# Changing a minibinder against a CENP-V/GFA domain protein

The target, a CENP-V/GFA domain-containing protein from Sphingomonadales: MPNASDSDNASAEEVALDGGCACGAVRYRLEEKPYDSGWCHCRVCQHISGAGGMVFTTVHLDRYRILAGEEHIGRFASTSFGTRSFCRTCGSPLTIHVRHQADEIDIAAGTLDDPEEIAPAFQLYTAEAPSWMPMMAFLPRYKALRPKTRGLDEGVTEAG

The starting binder, 63 residues long: MTEQQRRDRAEADRLVDELLDLEERGIDSPVDPEYGRIFVRLTTLPGGYQLYFNRLRQVRAAR

Co-folded model of the target and the binder:
């Protein structure tokens, strides 16, 4: 491979999933394949999105880069444990960073240039979802956090 | 205000107090099961998240 001159980092250098807000002022890049893609139906996500939930996907924090528009990024400390970012110009929600996953960041998957790069594999906080929000029967459902959440001793799980 | 609305408001006030007390003691994330249960219960009440955020903002401003 012509770009693998330094060996083991060639594939990481070639992974670039770009995205941004609706108006284009904020542009970001994910420098690895995202993981742990899922729905979150908690009430905070409902209020932030104006929908029955949001799809998030996760990368390590040092793999999330702002390519443009840092001055357009607003931050909202929505809880004691989490801060959300959004575009000040158009309002697009972009990320959430939570204290219990300090070296990771969740990306609002709908802001990816190609949202088909990920697919949600589970559903969180399903007990909070409004009744008009369809649930995907074939995905695992969790009433709150799922058991693999960092720092969770035991989670409430519900498979549909 | 209906009787149900009054009860919901009173419960939300109690739950915010409980959450903020936990947070002051360093229990401030839903990975703690008690915190998580209280947070979910609060945010599912009408206006619960707004009440929590407004109180959190006041606490932050007083620091």
């Amino acid at each position: 491979m012509p770009n693998a001159s330094d060996s083991d980092n060639a594939s990481a250098e070639e992974v670039a999933l770009d995205g941004g807000c609706a108006c284009g002022a904020v542009r970001y890049r994910l420098e690895e394949k995202p993981y742990d893609s899922g729905w979150c139906h908690c009430r905070v996500c409902q209020h932030i999105s104006g929908a029955g939930g949001m799809v998030f996907t996760t990368v390590h924090l040092d793999r999330y880069r702002i390519l443009a528009g840092e001055e357009h990024i607003g931050r909202f400390a929505s809880t004691s444990f989490g801060t959300r970012s959004f575009c000040r110009t158009c309002g697009s929600p972009l990320t959430i960073h939570v204290r219990h996953q300090a070296d990771e960041i969740d990306i609002a998957a709908g802001t990816l240039d190609d949202p088909e790069e990920i697919a949600p594999a589970f559903q969180l906080y399903t007990a909070e979802a409004p009744s008009w929000m369809p649930m995907m029967a074939f995905l695992p459902r969790y009433k709150a956090l799922r058991p693999k959440t960092r720092g969770l001793d035991e989670g409430v799980t519900e498979a549909g | 205000m209906t009787e149900q609305q009054r009860r919901d408001r009173a419960e939300a006030d109690r739950l915010v107090d409980e959450l903020l007390d936990l947070e002051e003691r360093g229990i401030d994330s839903p990975v703690d099961p008690e915190y998580g249960r209280i947070f979910v219960r609060l945010t599912t009440l009408p206006g619960g998240y707004q009440l929590y955020f407004n109180r959190l903002r006041q606490v932050r401003a007083a620091r």

The site centres on the target's Phe76–Thr79 strand and the adjoining Ser80 and Phe81. Around them lie target loop residues Arg99, His100, Tyr125 and Leu145, and helical residues Arg43, Val44, His47 and Glu128. The binder meets them mainly with its second and third helices and the loop after its first.

All structures and outcomes here are computed, not measured. Each design is made from, and compared with, the best so far, called the template. Changed residues always belong to the binder, and their contact partners to the target.

## Design 1: asparagine in place of Asp32, glutamine in place of Arg57

Neither Asp32 in the loop nor Arg57 in helix 3 touches the target steadily. Is the result a stronger binder, a weaker one, or no different?

Prediction: a stronger binder, which becomes the template.

Neither replacement makes a steady contact, although binder Phe53 now reaches target Ser78. The contacts do not clearly explain the gain.

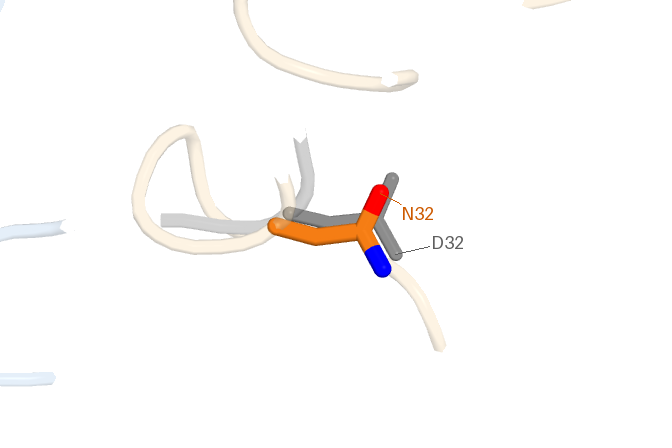
Asparagine (orange) in place of Asp32 (gray), with no target residue (blue in other close-ups) near enough to draw. Only one of the repeated predictions is pictured each time, with dashes for its possible hydrogen bonds; the text counts only contacts that most of the models share.

## Design 2: valine in place of Tyr35, glutamate in place of Phe53

Tyr35 in helix 2 hydrogen-bonds to target Ser80 and rests against Phe81; Phe53 in helix 3 covers Phe76 and Ser78. Do the changes favour or disfavour binding?

Prediction: they strongly disfavour it.

No reliable bound arrangement emerges. Losing two aromatic rings and putting a charge beside target Phe76 probably undermines the packing.

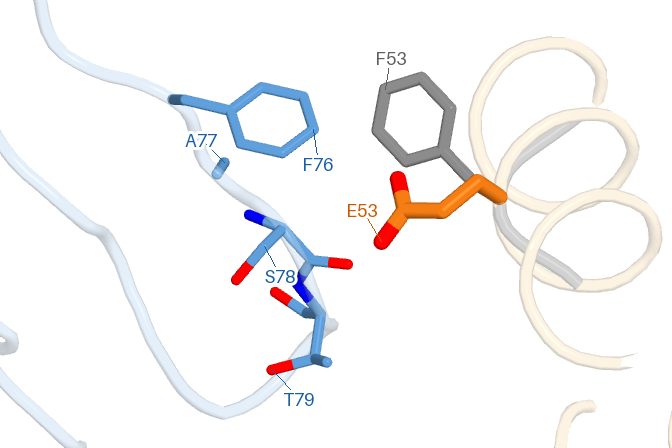
Glutamate in place of Phe53, overlaid on the template's pose beside target Phe76 and Ser78.

## Design 3: leucine in place of Val31, glutamate in place of Tyr35, leucine in place of Phe53

Val31 in the loop touches target His100 and Gly151, while Tyr35 and Phe53 meet Phe81 and Phe76 respectively. How does recognition of the target alter?

Prediction: recognition worsens greatly.

The binder cannot be placed with confidence. Keeping position 53 hydrophobic is not enough in this combination, perhaps because both rings are again missing.

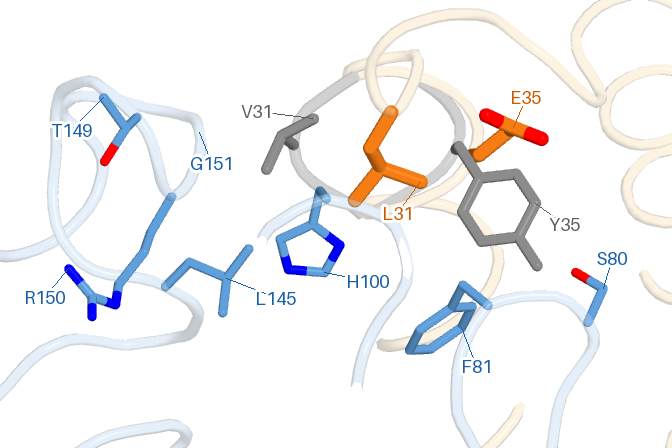
Leucine in place of Val31 and glutamate in place of Tyr35, overlaid on the template's pose near target Phe81 and His100.

## Design 4: threonine in place of Ser29, aspartate in place of Gly36, arginine in place of Thr43

Ser29 in the loop hydrogen-bonds to target His100. In helix 2, Gly36 has no steady partner, and Thr43 touches target Arg43 and hydrogen-bonds to Glu128. Is binding improved, impaired or maintained?

Prediction: likely improved, making this the template.

Thr29 nestles against target Phe81 and His100. Asp36 hydrogen-bonds to Tyr125 and the Leu145 backbone, and binder Arg43 forms a salt bridge with Glu128. Together these plausibly outweigh binder Tyr35's lost bond to Ser80.

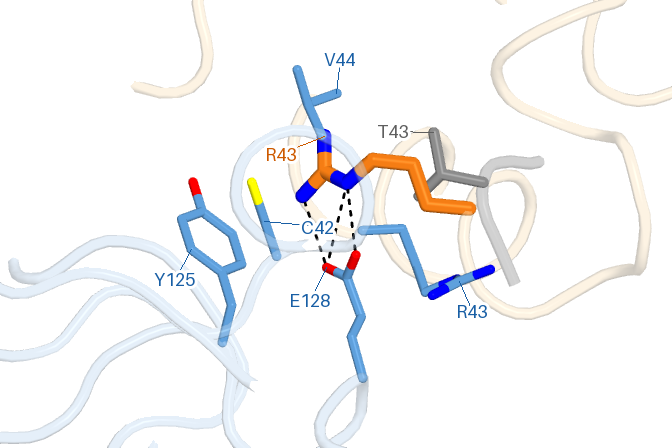
Arginine in place of Thr43, near target Arg43, Tyr125 and Glu128.

## Design 5: alanine in place of Val31, isoleucine in place of Thr44, tyrosine in place of Phe53

In this template, Val31 touches target His100, Thr44 in helix 2 touches Glu128, and Phe53 touches Phe76. Are the changes affinity-enhancing, affinity-reducing or affinity-neutral?

Prediction: affinity-enhancing, and all three enter the template.

The old partners remain, while Ile44 adds target Ala127 and Tyr53 adds Ser78. Broader packing may explain the gain, though no change is tested alone.

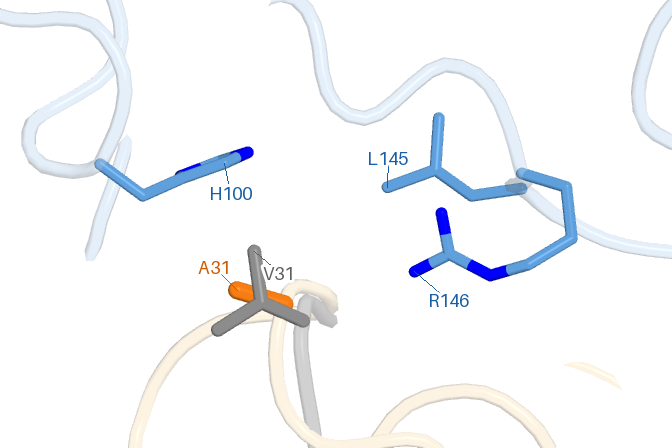
Alanine in place of Val31, near target His100 and Leu145.

## Design 6: proline in place of Ala31, histidine in place of Gln50

Ala31 lies against target His100, and Gln50 in helix 3 hydrogen-bonds to His47. Is this binder stronger, weaker or unchanged?

Prediction: weaker.

Pro31 additionally reaches target Gly151 and Leu152, but His50 touches His47 without a hydrogen bond, and binder Asp36 loses its bond to Leu145. The added packing apparently cannot repay those losses.

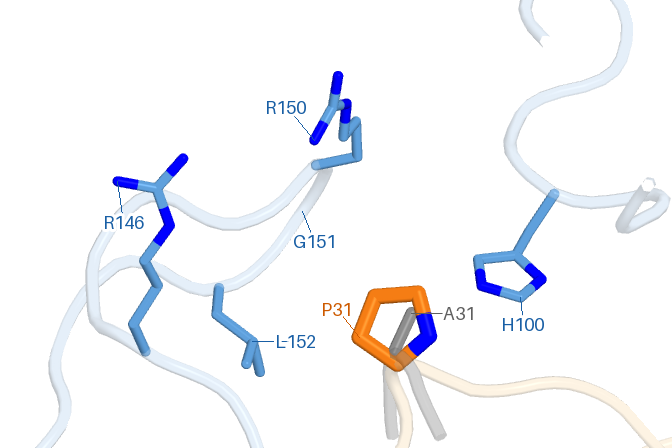
Proline in place of Ala31, near target His100, Gly151 and Leu152.

## Design 7: glutamine in place of Glu23, arginine in place of Tyr52

Glu23 in helix 1 hydrogen-bonds to target Ser80. Tyr52 in helix 3 bonds to that serine's backbone and leans on Thr79. Is binding favoured or disfavoured?

Prediction: heavily disfavoured.

The complex becomes uncertain, possibly because two partners of target Ser80 change at once.

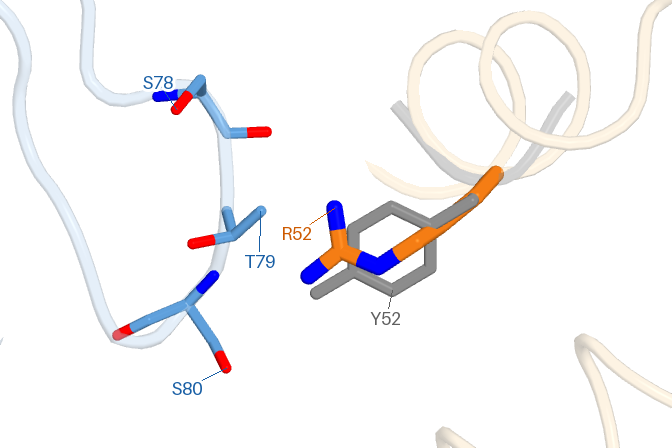
Arginine in place of Tyr52, overlaid on the template's pose beside target Thr79 and Ser80.

## Design 8: serine in place of Asp36, tyrosine in place of Phe39, arginine in place of Gln50

Asp36 bonds to target Tyr125 and Leu145, Phe39 in helix 2 sits against Thr79 and Phe81, and Gln50 bonds to His47. What happens to recognition?

Prediction: it worsens.

Tyr39 keeps the ring's contacts, but Ser36 and Arg50 have no steady partners, and packing thins at target Ala127, Glu128 and Leu145. The missing hydrogen bonds are a likely cause.

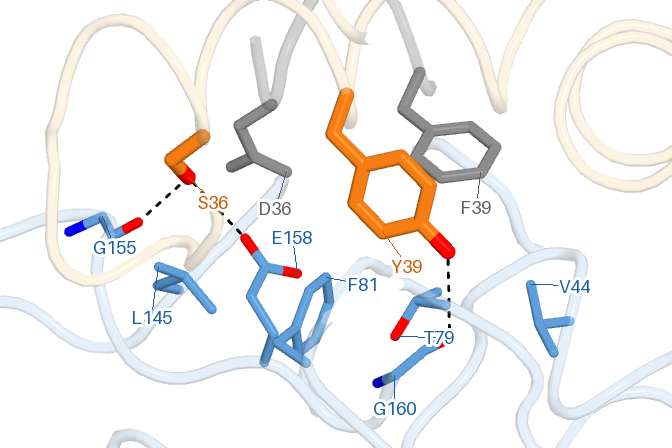
Tyrosine in place of Phe39 and serine in place of Asp36, near target Thr79, Phe81 and Leu145.

## Design 9: alanine in place of Arg7, threonine in place of Pro33, phenylalanine in place of Tyr53

Arg7 in helix 1 and Pro33 in helix 2 lack steady contacts; Tyr53 covers target Phe76 and Ser78. Does this set improve, impair or maintain binding?

Prediction: it likely maintains binding, and the template stays.

Ala7 has no partner, Thr33 only grazes target Leu152 and Asp153, and Phe53 keeps both contacts. This suggests that the hydroxyl at position 53 is dispensable.

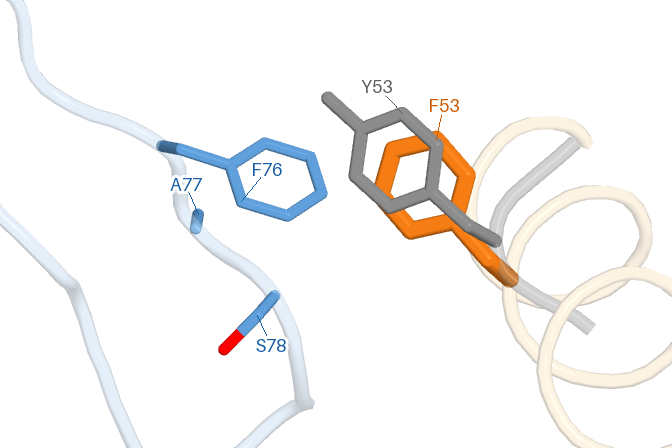
Phenylalanine in place of Tyr53, beside target Phe76 and Ser78.

## Design 10: glutamine in place of Asp28, arginine in place of Tyr49

Asp28 in the loop forms a salt bridge with target Arg99. Tyr49 in helix 3 touches Val44 and Ser78, bonding to the latter's backbone. Is affinity enhanced, reduced or unaffected?

Prediction: greatly reduced.

No dependable complex results. Glutamine lacks the charge for the bridge, and arginine probably fits the tyrosine's seat poorly.

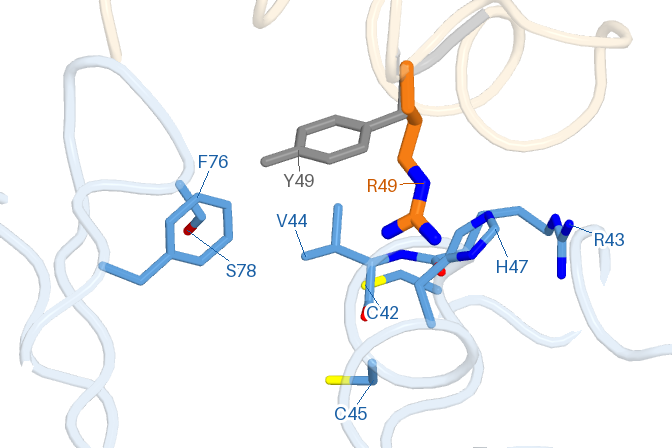
Arginine in place of Tyr49, overlaid on the template's pose near target Val44 and Ser78.

## Design 11: asparagine in place of Asp28, tyrosine in place of Arg43, tryptophan in place of Tyr53

Binder Asp28 and Arg43 pair with target Arg99 and Glu128 respectively, while Tyr53 meets Phe76 and Ser78. Stronger binder, weaker binder or no change?

Prediction: a much weaker binder.

Its placement is unresolved. Removing the charges behind both salt bridges may be responsible, as may tryptophan's bulk.

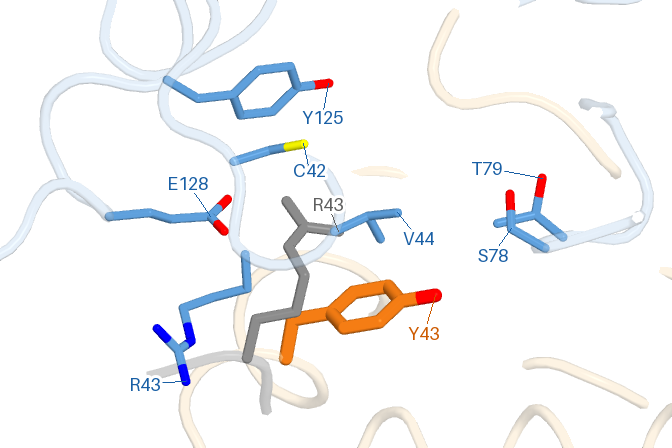
Tyrosine in place of binder Arg43, near target Arg43, Val44 and Glu128.

## Design 12: glutamine in place of Glu23, alanine in place of Thr29, tyrosine in place of Arg43

Glu23 bonds to target Ser80, Thr29 touches Phe81 and His100, and binder Arg43 pairs with Glu128. Do these changes favour binding?

Prediction: they sharply disfavour it.

The binder finds no convincing position, perhaps because three separate attachment points are disturbed together.

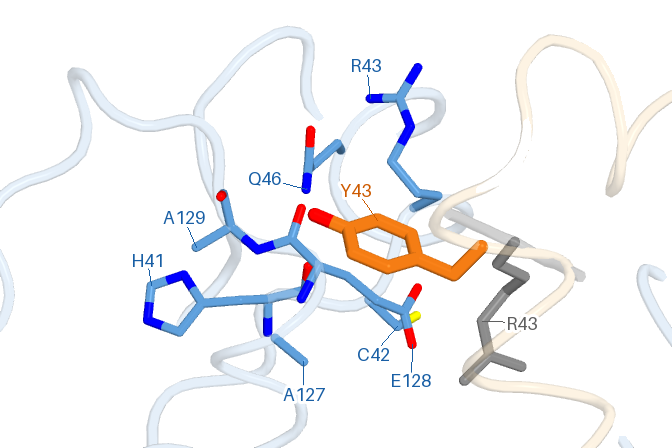
Tyrosine in place of binder Arg43, overlaid on the template's pose near target Arg43 and Glu128.

## Design 13: glycine in place of Ala31, phenylalanine in place of Tyr35, arginine in place of Leu56

Ala31 meets target His100, Tyr35 meets Phe81, and Leu56 in helix 3 lies across Thr79 and Ser80. How does recognition respond?

Prediction: it becomes far worse.

Phe35 keeps target Phe81, and Arg56 touches Thr79 and bonds to the Ala77 backbone. However, Gly31 leaves His100 and only brushes Leu145, while binder Asp36 loses its contacts. A more flexible loop might unsettle helix 2.

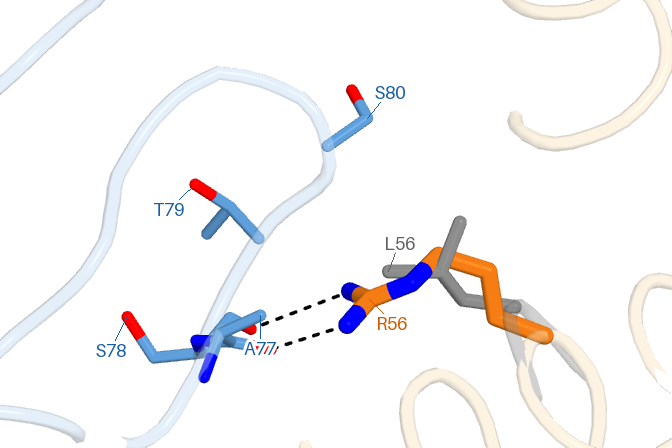
Arginine in place of Leu56, beside target Ala77, Thr79 and Ser80.

## Design 14: glutamate in place of Asp28, glutamine in place of Asp36, leucine in place of Phe39

Asp28 pairs with target Arg99, Asp36 bonds to Tyr125 and Leu145, and Phe39 touches Thr79 and Phe81. Will binding improve, suffer or hold?

Prediction: it likely suffers.

Glu28 keeps the bridge and adds a bond to target Ser80. Gln36 keeps the Tyr125 bond but not the Leu145 one, Leu39 misses Thr79, and binder Thr29 and Ala31 lose their packing. Similar chemistry in different shapes seems to fit less well.

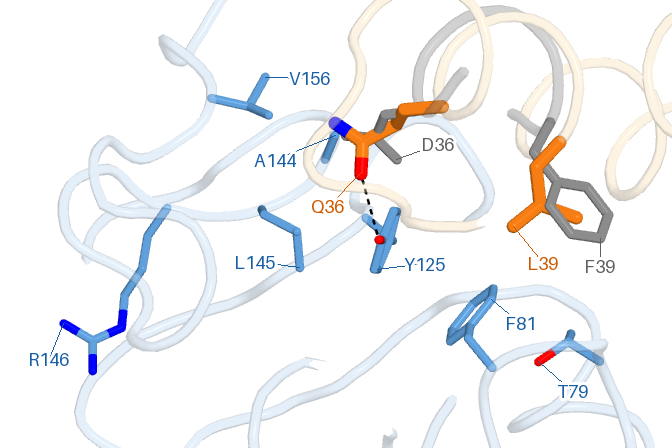
Glutamine in place of Asp36 and leucine in place of Phe39, near target Phe81, Tyr125 and Leu145.

## Design 15: leucine in place of Phe39, histidine in place of Tyr49, alanine in place of Tyr53

These three rings together cover target Val44, Phe76, Ser78, Thr79 and Phe81. Is replacing them affinity-enhancing, affinity-reducing or neutral?

Prediction: severely affinity-reducing.

No trustworthy bound structure appears, probably because the smaller side chains leave too little packing along the target's strand.

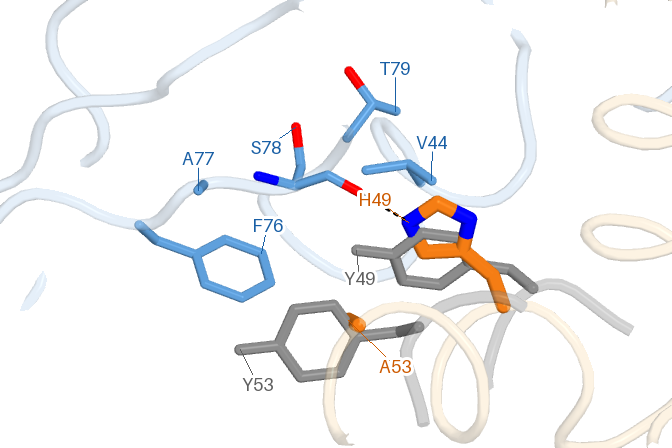
Histidine in place of Tyr49 and alanine in place of Tyr53, near target Val44, Phe76 and Ser78.

## Design 16: aspartate in place of Thr29, phenylalanine in place of Tyr35, lysine in place of Leu56

Thr29 touches target Phe81 and His100, Tyr35 touches Phe81, and Leu56 touches Thr79 and Ser80. Does the binder come out stronger, weaker or the same?

Prediction: far weaker.

Asp29 and Phe35 keep their partners, but Lys56 only skims target Ser80. Binder Glu23, Ile44 and Tyr52 lose contacts with Ser80, Ala127 and Thr79 respectively. Charges at packed positions may be costly, although losing the Tyr35 hydroxyl could also matter.

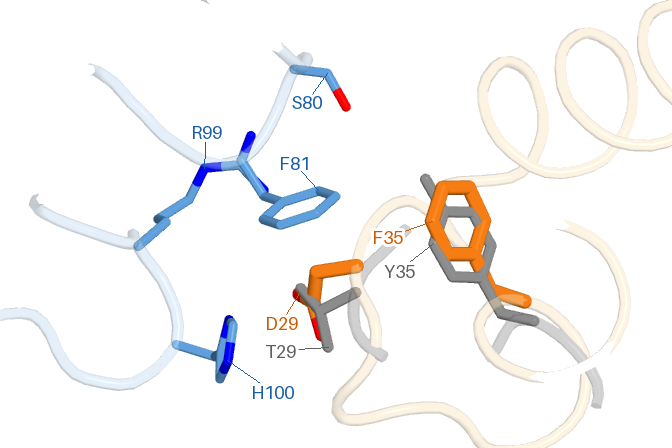
Aspartate in place of Thr29 and phenylalanine in place of Tyr35, near target Phe81 and His100.

## What this target wants

Design 5 is the best overall, predicted to bind far better than the start. It carries Thr29, Ala31, Asn32, Asp36, Arg43, Ile44, Tyr53 and Gln57.

Its sequence: MTEQQRRDRAEADRLVDELLDLEERGIDTPANPEYDRIFVRLRILPGGYQLYYNRLQQVRAAR

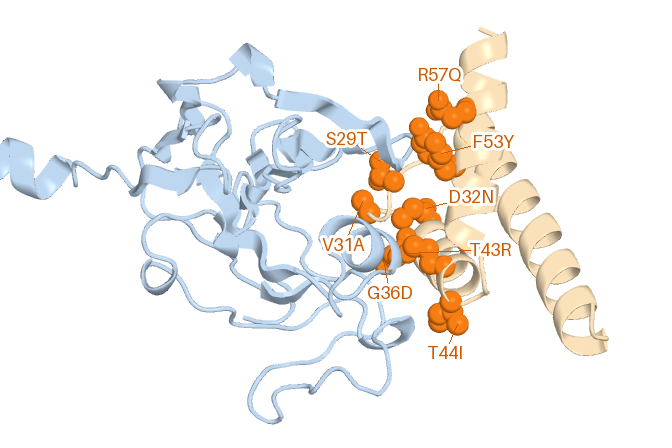
The final complex, with the target pale blue, the binder pale orange and side chains that differ from the start as orange spheres.

The predictions favour an aromatic and hydrophobic face over target Phe76–Phe81: binder Tyr35, Phe39, Tyr49, Tyr52 and Leu56, with tyrosine or phenylalanine at 53. Compact binder residues at 29–31 suit target His100, and binder Ile44 suits Ala127.

Around that face, they favour well-matched polar partners: binder Asp28 and Arg43 for salt bridges to target Arg99 and Glu128, and binder Asp36 for Tyr125 and the Leu145 backbone. Binder Glu23, Gln50 and Arg60 add hydrogen bonds to target Ser80, His47 and the strand backbone respectively.

They disfavour stripping rings from the face, placing charges at binder positions 35, 49, 52, 53 or 56, neutralising the salt bridges, and sacrificing Asp36's bonds for contacts elsewhere. Because every design combines changes, each single-position preference remains an inference.